# Tuning a minibinder against a DUF4334 domain protein

The target is a DUF4334 domain-containing protein from *Mycobacterium xenopi*. The binder is a minibinder of 73 residues, and its contacts come from two helices.

Target sequence: MNDALARKKFTEFKERSDRISDTALDEYWASLTPATIADMIGEWQGGEFDTGHRMNGRLEKARWFGKTFNSATDVQPLVCLDADGNKFSNVEMGKGEASLWMEEFRGEITATMVYDGQPVHDHFKKIDDHAVMGIMNGKGVLDNGRYYYFYLERV

Starting binder sequence: MEEREILKRYIRGVRFQIHRFRKMLRRALRDSGGKITPEVIEDFFEGLELVIPAIRNLFKYLIKLIKKYLGKG

Backbone model:
Amino acid sequence: MNDALARKKFTEFKERSDRISDTALDEYWASLTPATIADMIGEWQGGEFDTGHRMNGRLEKARWFGKTFNSATDVQPLVCLDADGNKFSNVEMGKGEASLWMEEFRGEITATMVYDGQPVHDHFKKIDDHAVMGIMNGKGVLDNGRYYYFYLERV
Amino acid sequence: MEEREILKRYIRGVRFQIHRFRKMLRRALRDSGGKITPEVIEDFFEGLELVIPAIRNLFKYLIKLIKKYLGKG
């Protein structure tokens, strides 16, 4: 899938007000290019795709802003906003911070963020130079067989 | 960094929080069947708590620019 079509579909999913089917997001994921660690470096604001997963809405209420990848070994997965709108790395919520690895997921090798203190692996695929799609994986994260789907956009 | 680019970043920050506010409120209304419940009201104010600081930060930068142009006269 080329970047223009990937961007168009991203915008459509991002603007949905109803729940999105897991099937539609899995087909979209399959169509994207695997992300590299270099693709992930920088500051990103975050959002989610609402499929009805138990996580849906929770990061917003926790004032989650996004993720910052300074290097493969220096990753702030849960940058949040305080009451004044200032950013901080919420190490309490994340049980530490994170690092980046190249991991196999669904038959593809892609950039994956691994939390320091919990068995959570966030896999990434590239939408374009300014956005990536994420899927949260790990022991105990599935909600009735469902993944949590999210996205990051460059700041 | 060019002042125009800094201003664009603050404007994008406001747009980001407005988008998130809209999503929070739409989800709350969907879950309530379209009715104004205490939960919908709570999510409305929680969403505003995200938007207000972004707007305040944009205004702080605009005031800084105004002072720069007037204070150098």
């Amino acid at each position: 899938m080329n970047d223009a079509l990937a961007r168009k579909k991203f915008t459509e999913f991002k603007e949905r007000s109803d729940r999105i089917s897991d099937t539609a997001l899995d087909e979209y994921w399959a169509s994207l290019t695997p992300a590299t660690i270099a693709d992930m470096i920088g500051e990103w604001q975050g959002g989610e795709f609402d499929t009805g997963h138990r996580m849906n809405g929770r990061l917003e209420k926790a004032r989650w802003f996004g993720k910052t990848f300074n290097s493969a070994t220096d990753v702030q997965p849960l940058v949040c906003l305080d009451a004044d709108g200032n950013k901080f790395s919420n190490v309490e919520m994340g049980k530490g911070e994170a690092s980046l690895w190249m991991e196999e997921f669904r038959g593809e090798i892609t950039a994956t963020m691994v939390y320091d203190g919990q068995p959570v692996h966030d896999h990434f695929k590239k939408i374009d130079d300014h956005a990536v799609m994420g899927i949260m994986n790990g022991k105990g994260v599935l909600d009735n067989g469902r993944y949590y789907y999210f996205y990051l956009e460059r700041v | 960094m060019e002042e125009r680019e800094i201003l664009k970043r603050y404007i994008r920050g406001v747009r980001f929080q407005i988008h998130r506010f809209r999503k929070m409120l739409r989800r709350a209304l969907r879950d309530s069947g379209g009715k104004i419940t205490p939960e919908v009201i709570e999510d409305f104010f929680e969403g505003l708590e995200l938007v207000i600081p972004a707007i305040r930060n944009l205004f702080k930068y605009l005031i800084k620019l105004i002072k720069k142009y007037l204070g150098k006269g």

Every structure and every binding outcome described here is computed; nothing has been measured in a lab.

The site on the target mixes greasy and charged surface. Strand residues Q45, G46, F65, L81, G85, Y151 and E153 offer places to pack. Around them sit acidic residues (E15, E48, D50, E60) and basic ones (K14, R19, K61, R63). In the starting model, the binder's helix 1 brings F16 against Q45 and F65, and a row of arginines toward the acids. Helix 2 sets D43 and E49 against K61 and R63, with L50 and P53 packing nearby.

## Trial 1: R27Q + D43E

Both mutations alter charged contacts. On helix 1, the binder's R27 forms salt bridges with the target's E48, D50 and E60. On helix 2, D43 pairs with K61. R27Q removes a positive charge, while D43E keeps the negative charge on a longer side chain.

Taken together, the R27Q + D43E variant may well bind the target far less tightly than the running best, which stays as the starting design. The model gives neither new side chain a reliable position. Glutamine cannot replace arginine's salt bridges, a likely factor, but the trial doesn't separate the two mutations.

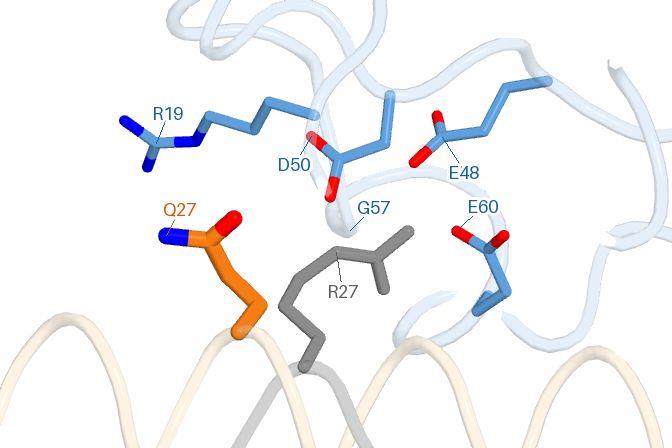
Close-up of R27Q, with the old side chain in gray, the new one in orange and target residues R19, E48, D50, G57 and E60 in blue. Dashes in these pictures mark polar contacts in a single prediction; the text goes by what most predictions agree on, which may be fewer bonds.

## Trial 2: K23E + R30I

Both positions are on helix 1. K23 lightly contacts the target's K14, R16 and E60. R30 packs on R19 despite their matching charges, and forms a salt bridge with D50. K23E reverses a charge; R30I swaps a charge for a greasy side chain.

The predicted verdict on K23E + R30I is reduced binding, so the running best doesn't change. E23 still makes only light contact, I30 holds no lasting one, and the binder's R26 picks up a salt bridge with D50. Losing R30's charge may matter, as may placing a negative charge near E60, but the pair can't be untangled here.

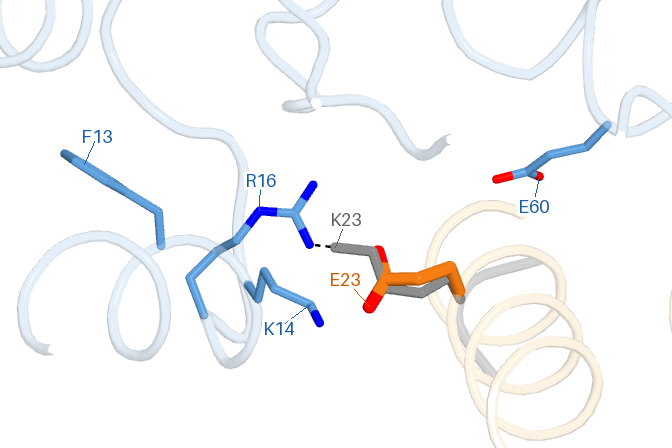
Close-up of K23E, with target residues F13, K14, R16 and E60.

## Trial 3: E46N

E46 sits on helix 2, where it just grazes the target's K61. The mutation replaces a negatively charged side chain with a neutral, polar one.

If the binder takes on E46N, its engagement with the target will likely be enhanced, and this design becomes the running best. N46 itself still only grazes K61. Elsewhere, F16 now packs on Y151 and E153, and H19 hydrogen-bonds to the backbone of K14, while D43 loses its salt bridge with K61. The local contacts don't explain the gain; the changes around F16 are only a possible clue.

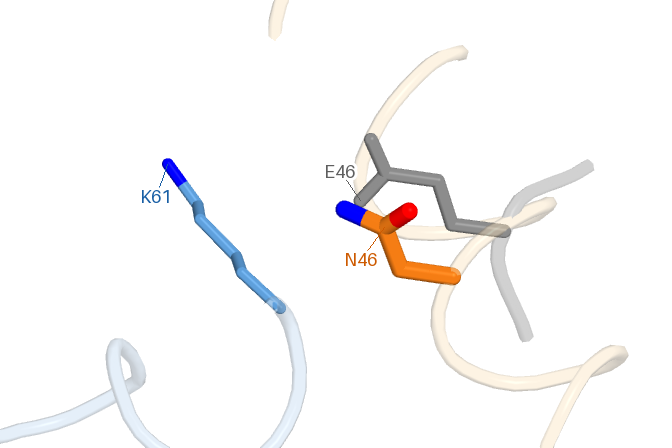
Close-up of E46N beside target residue K61.

## Trial 4: R30Y

This mutation returns to R30 on helix 1, which lies close to the target's R19 and forms a salt bridge with D50. Tyrosine is large and aromatic, but uncharged.

The R30Y change seems to hurt, and badly, in the computed ranking. The running best keeps R30. The model can't place Y30 with any confidence. The likely cost is the lost positive charge opposite D50, which tyrosine cannot supply.

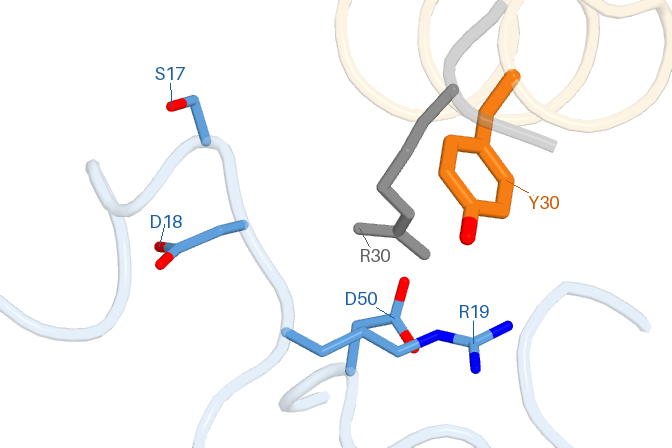
Close-up of R30Y, with target residues S17, D18, R19 and D50.

## Trial 5: F16W

F16 is helix 1's main aromatic contact, packing on the target's Q45, G46, Y151 and E153. Tryptophan keeps the aromatic character but is bulkier.

In the presence of F16W, predicted binding to the target appears greatly diminished, so F16 stays in the running best. W16 packs on Q45, G46 and F65 but gives up Y151 and E153. R27 gains a salt bridge with D50, while R20 loses one with E60 and H19 loses its hydrogen bond to K14's backbone. The larger ring system probably fits this spot less well.

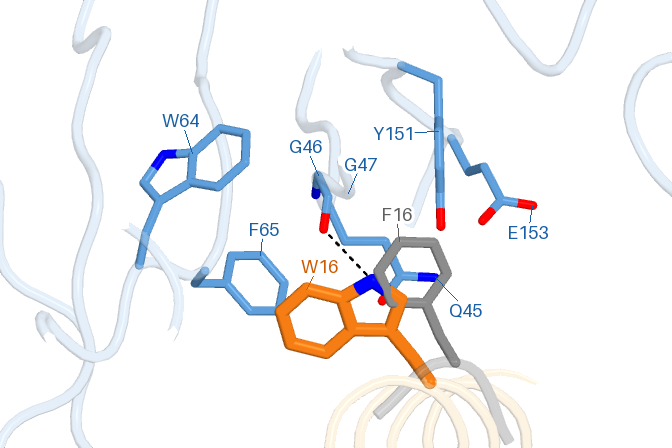
Close-up of F16W, with target residues Q45, G46, G47, W64, F65, Y151 and E153.

## Trial 6: P53A

P53, on helix 2, packs against the target's L81 and G85. Alanine is smaller and offers less surface.

Under P53A, the interface with the target is predicted to become weaker, and the running best keeps its proline. A53 makes only slight contact with D84 and G85, and the packing on L81 is gone. Less nonpolar surface is a plausible reason, though contacts also shift around F16, H19 and R20.

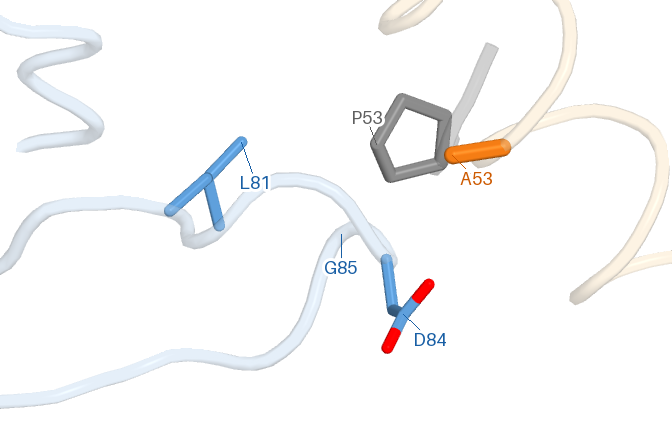
Close-up of P53A, with target residues L81, D84 and G85.

## Trial 7: F16W + P53A

Here the two previous mutations are combined. In the running best, F16 packs on Q45, G46, Y151 and E153, and P53 on L81 and G85.

Taken together, the F16W + P53A variant may well bind the target less tightly than the running best, which is retained. W16 packs on Q45 and F65, and A53 on D84. D43 regains its salt bridge with K61, but R20 loses its hydrogen bond to G46's backbone and H19 lets go of K14. As each mutation alone was also predicted to weaken binding, the combination offers no rescue.

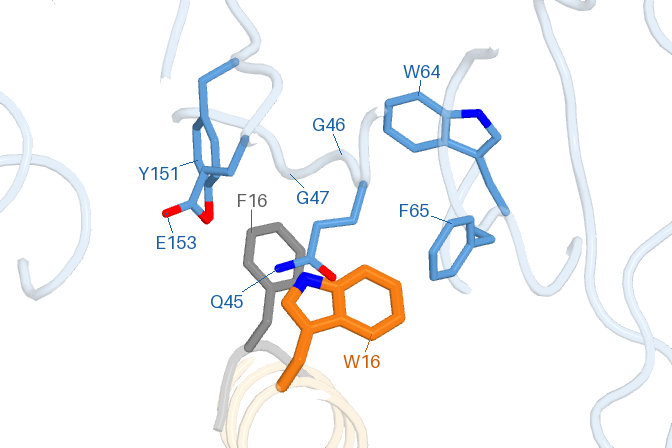
Close-up of F16W in the double mutant, with target residues Q45, G46, G47, W64, F65, Y151 and E153.

## Trial 8: K23L

In the running best, K23 on helix 1 hydrogen-bonds to the backbone of the target's K14 and R16. Leucine is greasy and cannot form those bonds.

The predicted verdict on K23L is strongly reduced binding, and K23 is kept. L23 finds no lasting contact. F16 also loses Y151 and E153, and R20 its salt bridge with E60. Exchanging a hydrogen-bonding side chain for a purely nonpolar one is the likely problem.

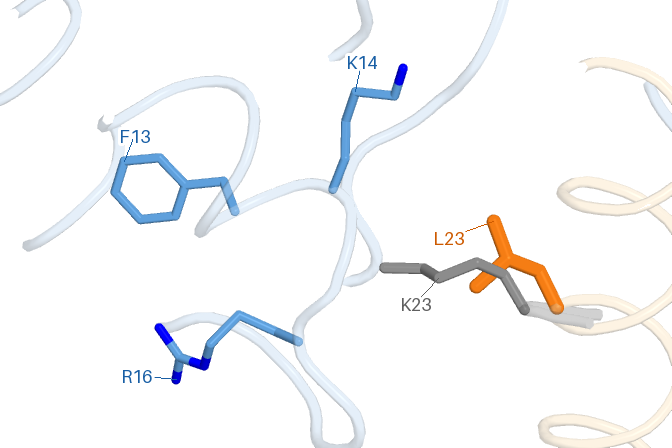
Close-up of K23L, with target residues F13, K14 and R16.

## Trial 9: H19R

H19, on helix 1, packs on the target's K14 and E15 and hydrogen-bonds to K14's backbone. Arginine is longer and carries a full positive charge.

If the binder takes on H19R, its engagement with the target will likely be severely impaired; the running best stands. The whole binder shifts in the model. R19 now lightly meets Q45, G46 and Y151, F16 loses its packing on those same three residues, and the binder's R9 reaches G85 and N86. Extra positive charge beside K14 may be what disfavors the original placement.

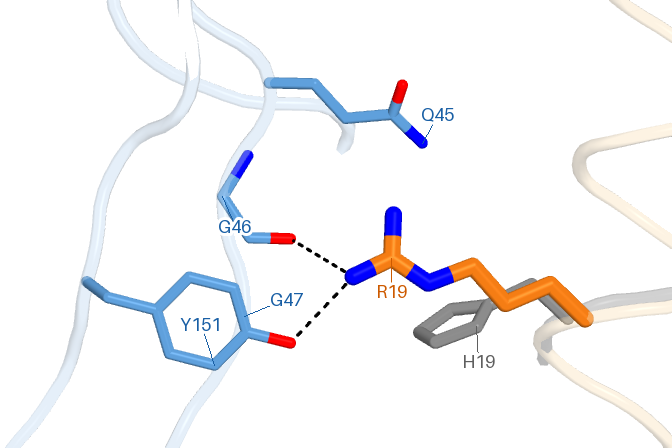
Close-up of H19R, with the old binder laid onto the new pose and target residues Q45, G46, G47 and Y151.

## Trial 10: F16W + I66A

F16W returns, joined by I66A on helix 2. F16 has its usual contacts with Q45, G46, Y151 and E153, while I66 has no lasting contact with the target.

The F16W + I66A change seems to hurt a great deal by prediction, so neither mutation is carried forward. W16 again trades Y151 and E153 for F65, and A66 stays clear of the target. R20 loses its bonds to G46 and E60. The poorer fit of tryptophan is a reasonable suspect, but I66A is never tested by itself.

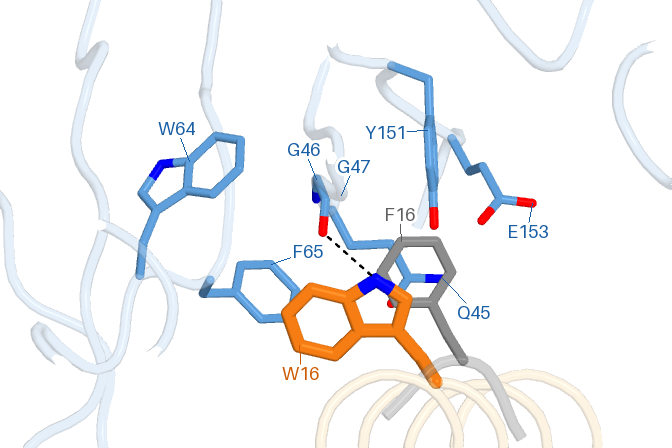
Close-up of F16W in the I66A background, with target residues Q45, G46, G47, W64, F65, Y151 and E153.

## Trial 11: R27P

R27 sits within helix 1 and forms a salt bridge with the target's E48. Proline has no charge and is poorly suited to the middle of a helix.

In the presence of R27P, predicted binding to the target appears greatly diminished, and R27 remains. The model has no dependable position for P27. Losing the charge that faces E48, along with a likely disturbance of the helix, would fit this result.

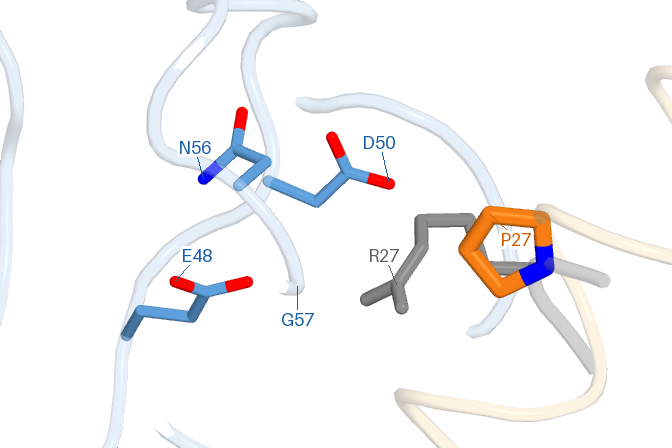
Close-up of R27P, with target residues E48, D50, N56 and G57.

## Trial 12: F16W + N57S

Tryptophan at 16 is now paired with N57S on helix 2. F16 packs on Q45, G46, Y151 and E153; N57 has no lasting target contact.

Under F16W + N57S, the interface with the target is predicted to become much weaker, leaving the running best as it was. W16 packs on Q45, G46 and F65 and even hydrogen-bonds to G46's backbone, but R20 loses its own bond there. S57 touches nothing. One new polar bond apparently doesn't make up for the lost fit, though N57S may contribute too.

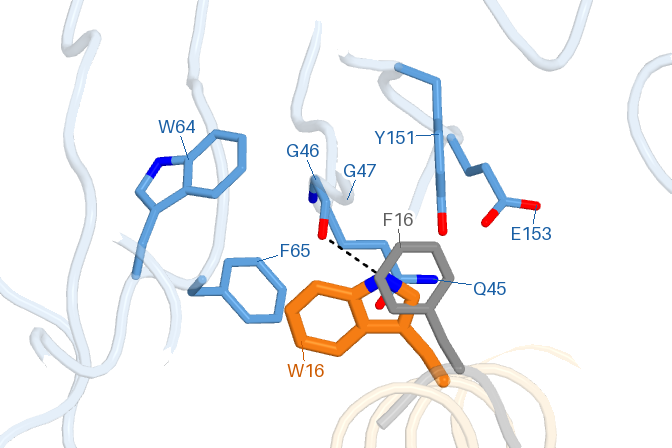
Close-up of F16W in the N57S background, with target residues Q45, G46, G47, W64, F65, Y151 and E153.

## Trial 13: L50A

L50, on helix 2, packs on the target's E60, R63 and L81. Alanine keeps the nonpolar character but is much smaller.

Taken alone, the L50A variant may well bind the target far less tightly than the running best, which keeps its leucine. A50 only brushes R63, and F16 swaps Y151 and E153 for F65. The likely reason is simple: too little side chain remains to cover this patch.

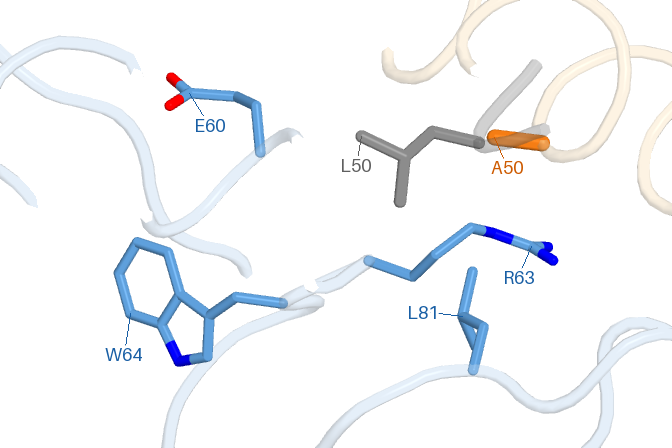
Close-up of L50A, with target residues E60, R63, W64 and L81.

## Trial 14: P53A + N57S

Both mutations are on helix 2, and each has appeared before, though never together. P53 packs on the target's L81 and G85; N57 has no lasting contact.

The predicted verdict on P53A + N57S is improved binding, and both mutations join E46N in the running best. A53 keeps its packing on L81, D43 forms a salt bridge with K61, and N46 now packs on and hydrogen-bonds to R63. R56 loses its bond to D84's backbone. P53A alone was predicted to weaken binding, so N57S makes the difference beside it. Why is unclear, since S57 doesn't touch the target.

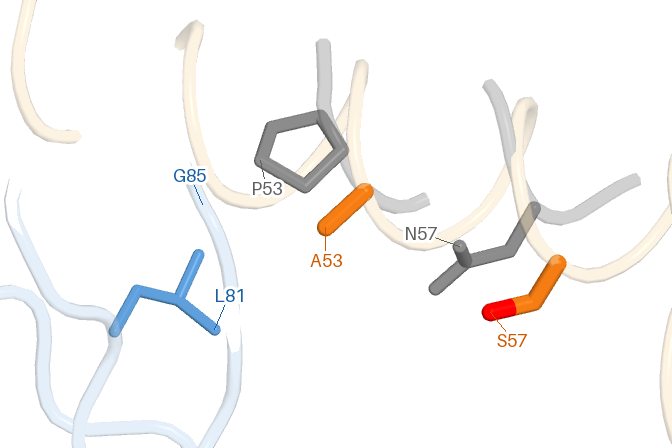
Close-up of P53A and N57S, with target residues L81 and G85.

## Trial 15: F16W + R26Q

From the new running best, F16W is combined with R26Q, also on helix 1. F16 still packs on Q45, G46, Y151 and E153, while R26 barely meets the target's S17.

If the binder takes on F16W + R26Q, its engagement with the target will likely be severely impaired, so both are dropped. W16 packs on Q45 and F65 and bonds to G46's backbone. Q26 still barely meets S17. Q17 loses its hydrogen bond to Q45, and R20 its packing on W64. Tryptophan's size again looks like a poor match, with R26Q's share unknown.

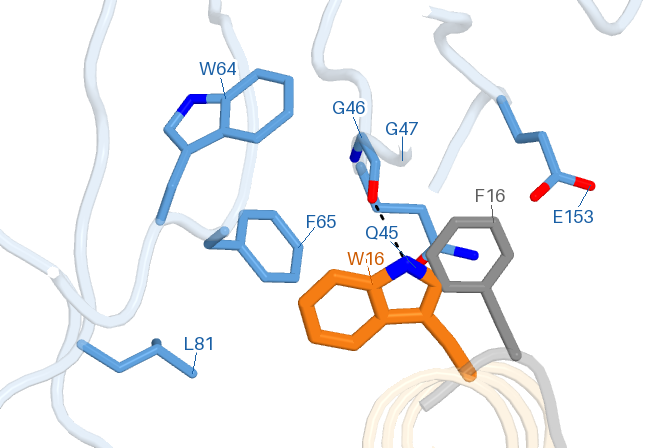
Close-up of F16W in the R26Q background, with target residues Q45, G46, G47, W64, F65, L81 and E153.

## Trial 16: G13L + F16W

G13, one helical turn before F16, lightly contacts the target's Q45. G13L adds a bulky greasy side chain there, while F16W enlarges the aromatic one that packs on Q45, G46, Y151 and E153.

The G13L + F16W change seems to hurt badly by prediction, and the running best is unchanged. L13 makes slight contact with F65, and W16 packs on Q45 and F65. R20 loses both its bond to G46's backbone and its packing on W64. Added bulk may crowd this end of the site, but the two mutations can't be judged separately.

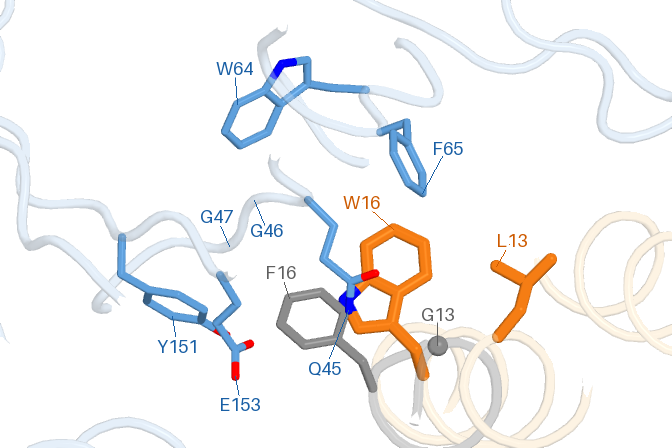
Close-up of F16W and G13L, with target residues Q45, G46, G47, W64, F65, Y151 and E153.

## Trial 17: R20Q

R20, on helix 1, hydrogen-bonds to the backbone of the target's G46 and W64 and packs on W64. Glutamine is polar too, but shorter and uncharged.

In the presence of R20Q, predicted binding to the target appears diminished, and R20 stays. Q20 makes a hydrogen bond to Y151 instead, giving up G46 and W64. The shorter side chain probably can't cover the same ground.

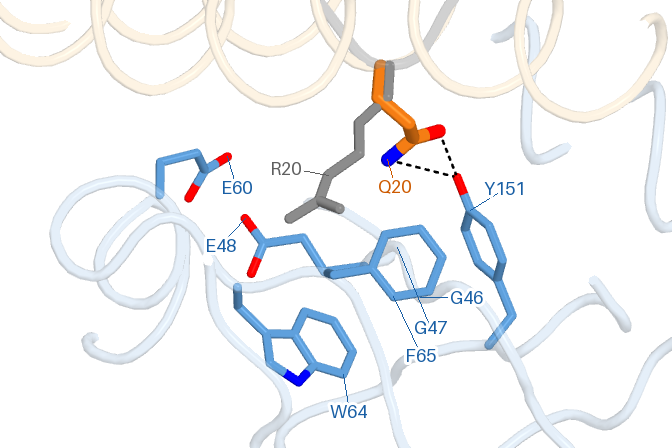
Close-up of R20Q, with target residues G46, G47, E48, E60, W64, F65 and Y151.

## Trial 18: I41K

I41 is on helix 2 and has no lasting contact with the target. Lysine replaces a greasy side chain with a long, charged one.

Under I41K, the interface with the target is predicted to become neither stronger nor weaker, and the running best is left as it is. K41 also stays clear of the target, which fits the flat result. N46 gains a hydrogen bond to E60's backbone, with no visible benefit.

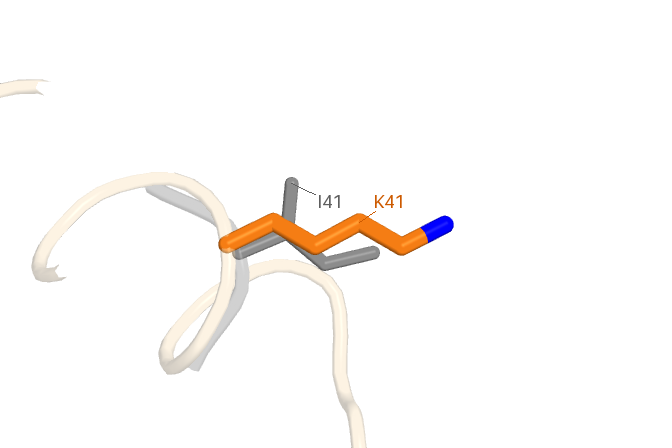
Close-up of I41K, with no target residue close enough to be drawn.

## The final design

The overall best is the design from trial 14, which carries E46N, P53A and N57S. It is predicted to bind far better than the starting design, and its modelled interface is confident.

Final binder sequence: MEEREILKRYIRGVRFQIHRFRKMLRRALRDSGGKITPEVIEDFFNGLELVIAAIRSLFKYLIKLIKKYLGKG

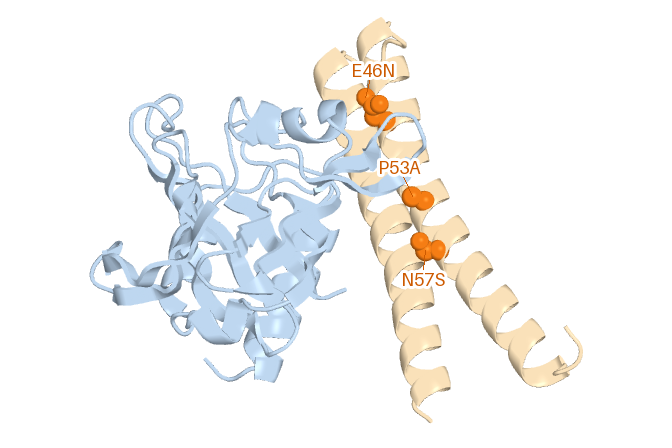
The whole final complex, with the target in pale blue, the binder in pale orange and the side chains that differ from the start as orange spheres.

## What this target wants from a binder

The predictions favor a helix 1 that combines one well-fitted aromatic with several polar and positive side chains. Position 16 wants phenylalanine, against Q45, G46, Y151 and E153. Tryptophan was predicted to be worse every time, alone or in company. Position 20 wants arginine, which reaches the backbone of G46 and W64 better than glutamine does.

Positions 27 and 30 favor arginine, facing E48 and D50. Uncharged replacements all came out worse, though R27Q and R30I were tested only alongside other mutations. Position 23 favors lysine near K14's backbone: leucine fared badly, and glutamate did poorly in a pair. Histidine suits position 19, where arginine is predicted to displace the binder.

On helix 2, position 50 needs a full-sized greasy side chain such as leucine, packing on R63, W64, F65 and L81. Asparagine is favored over glutamate at 46. Alanine at 53 is favored only with serine at 57, a reminder that a mutation can fail alone and succeed in company. Position 41 seems free to vary, at least to lysine.

What to avoid is extra bulk at 16, lost charge at 27 and 30, and a trimmed side chain at 50. The effects of G13L, R26Q and I66A remain open, because each was tried only beside F16W.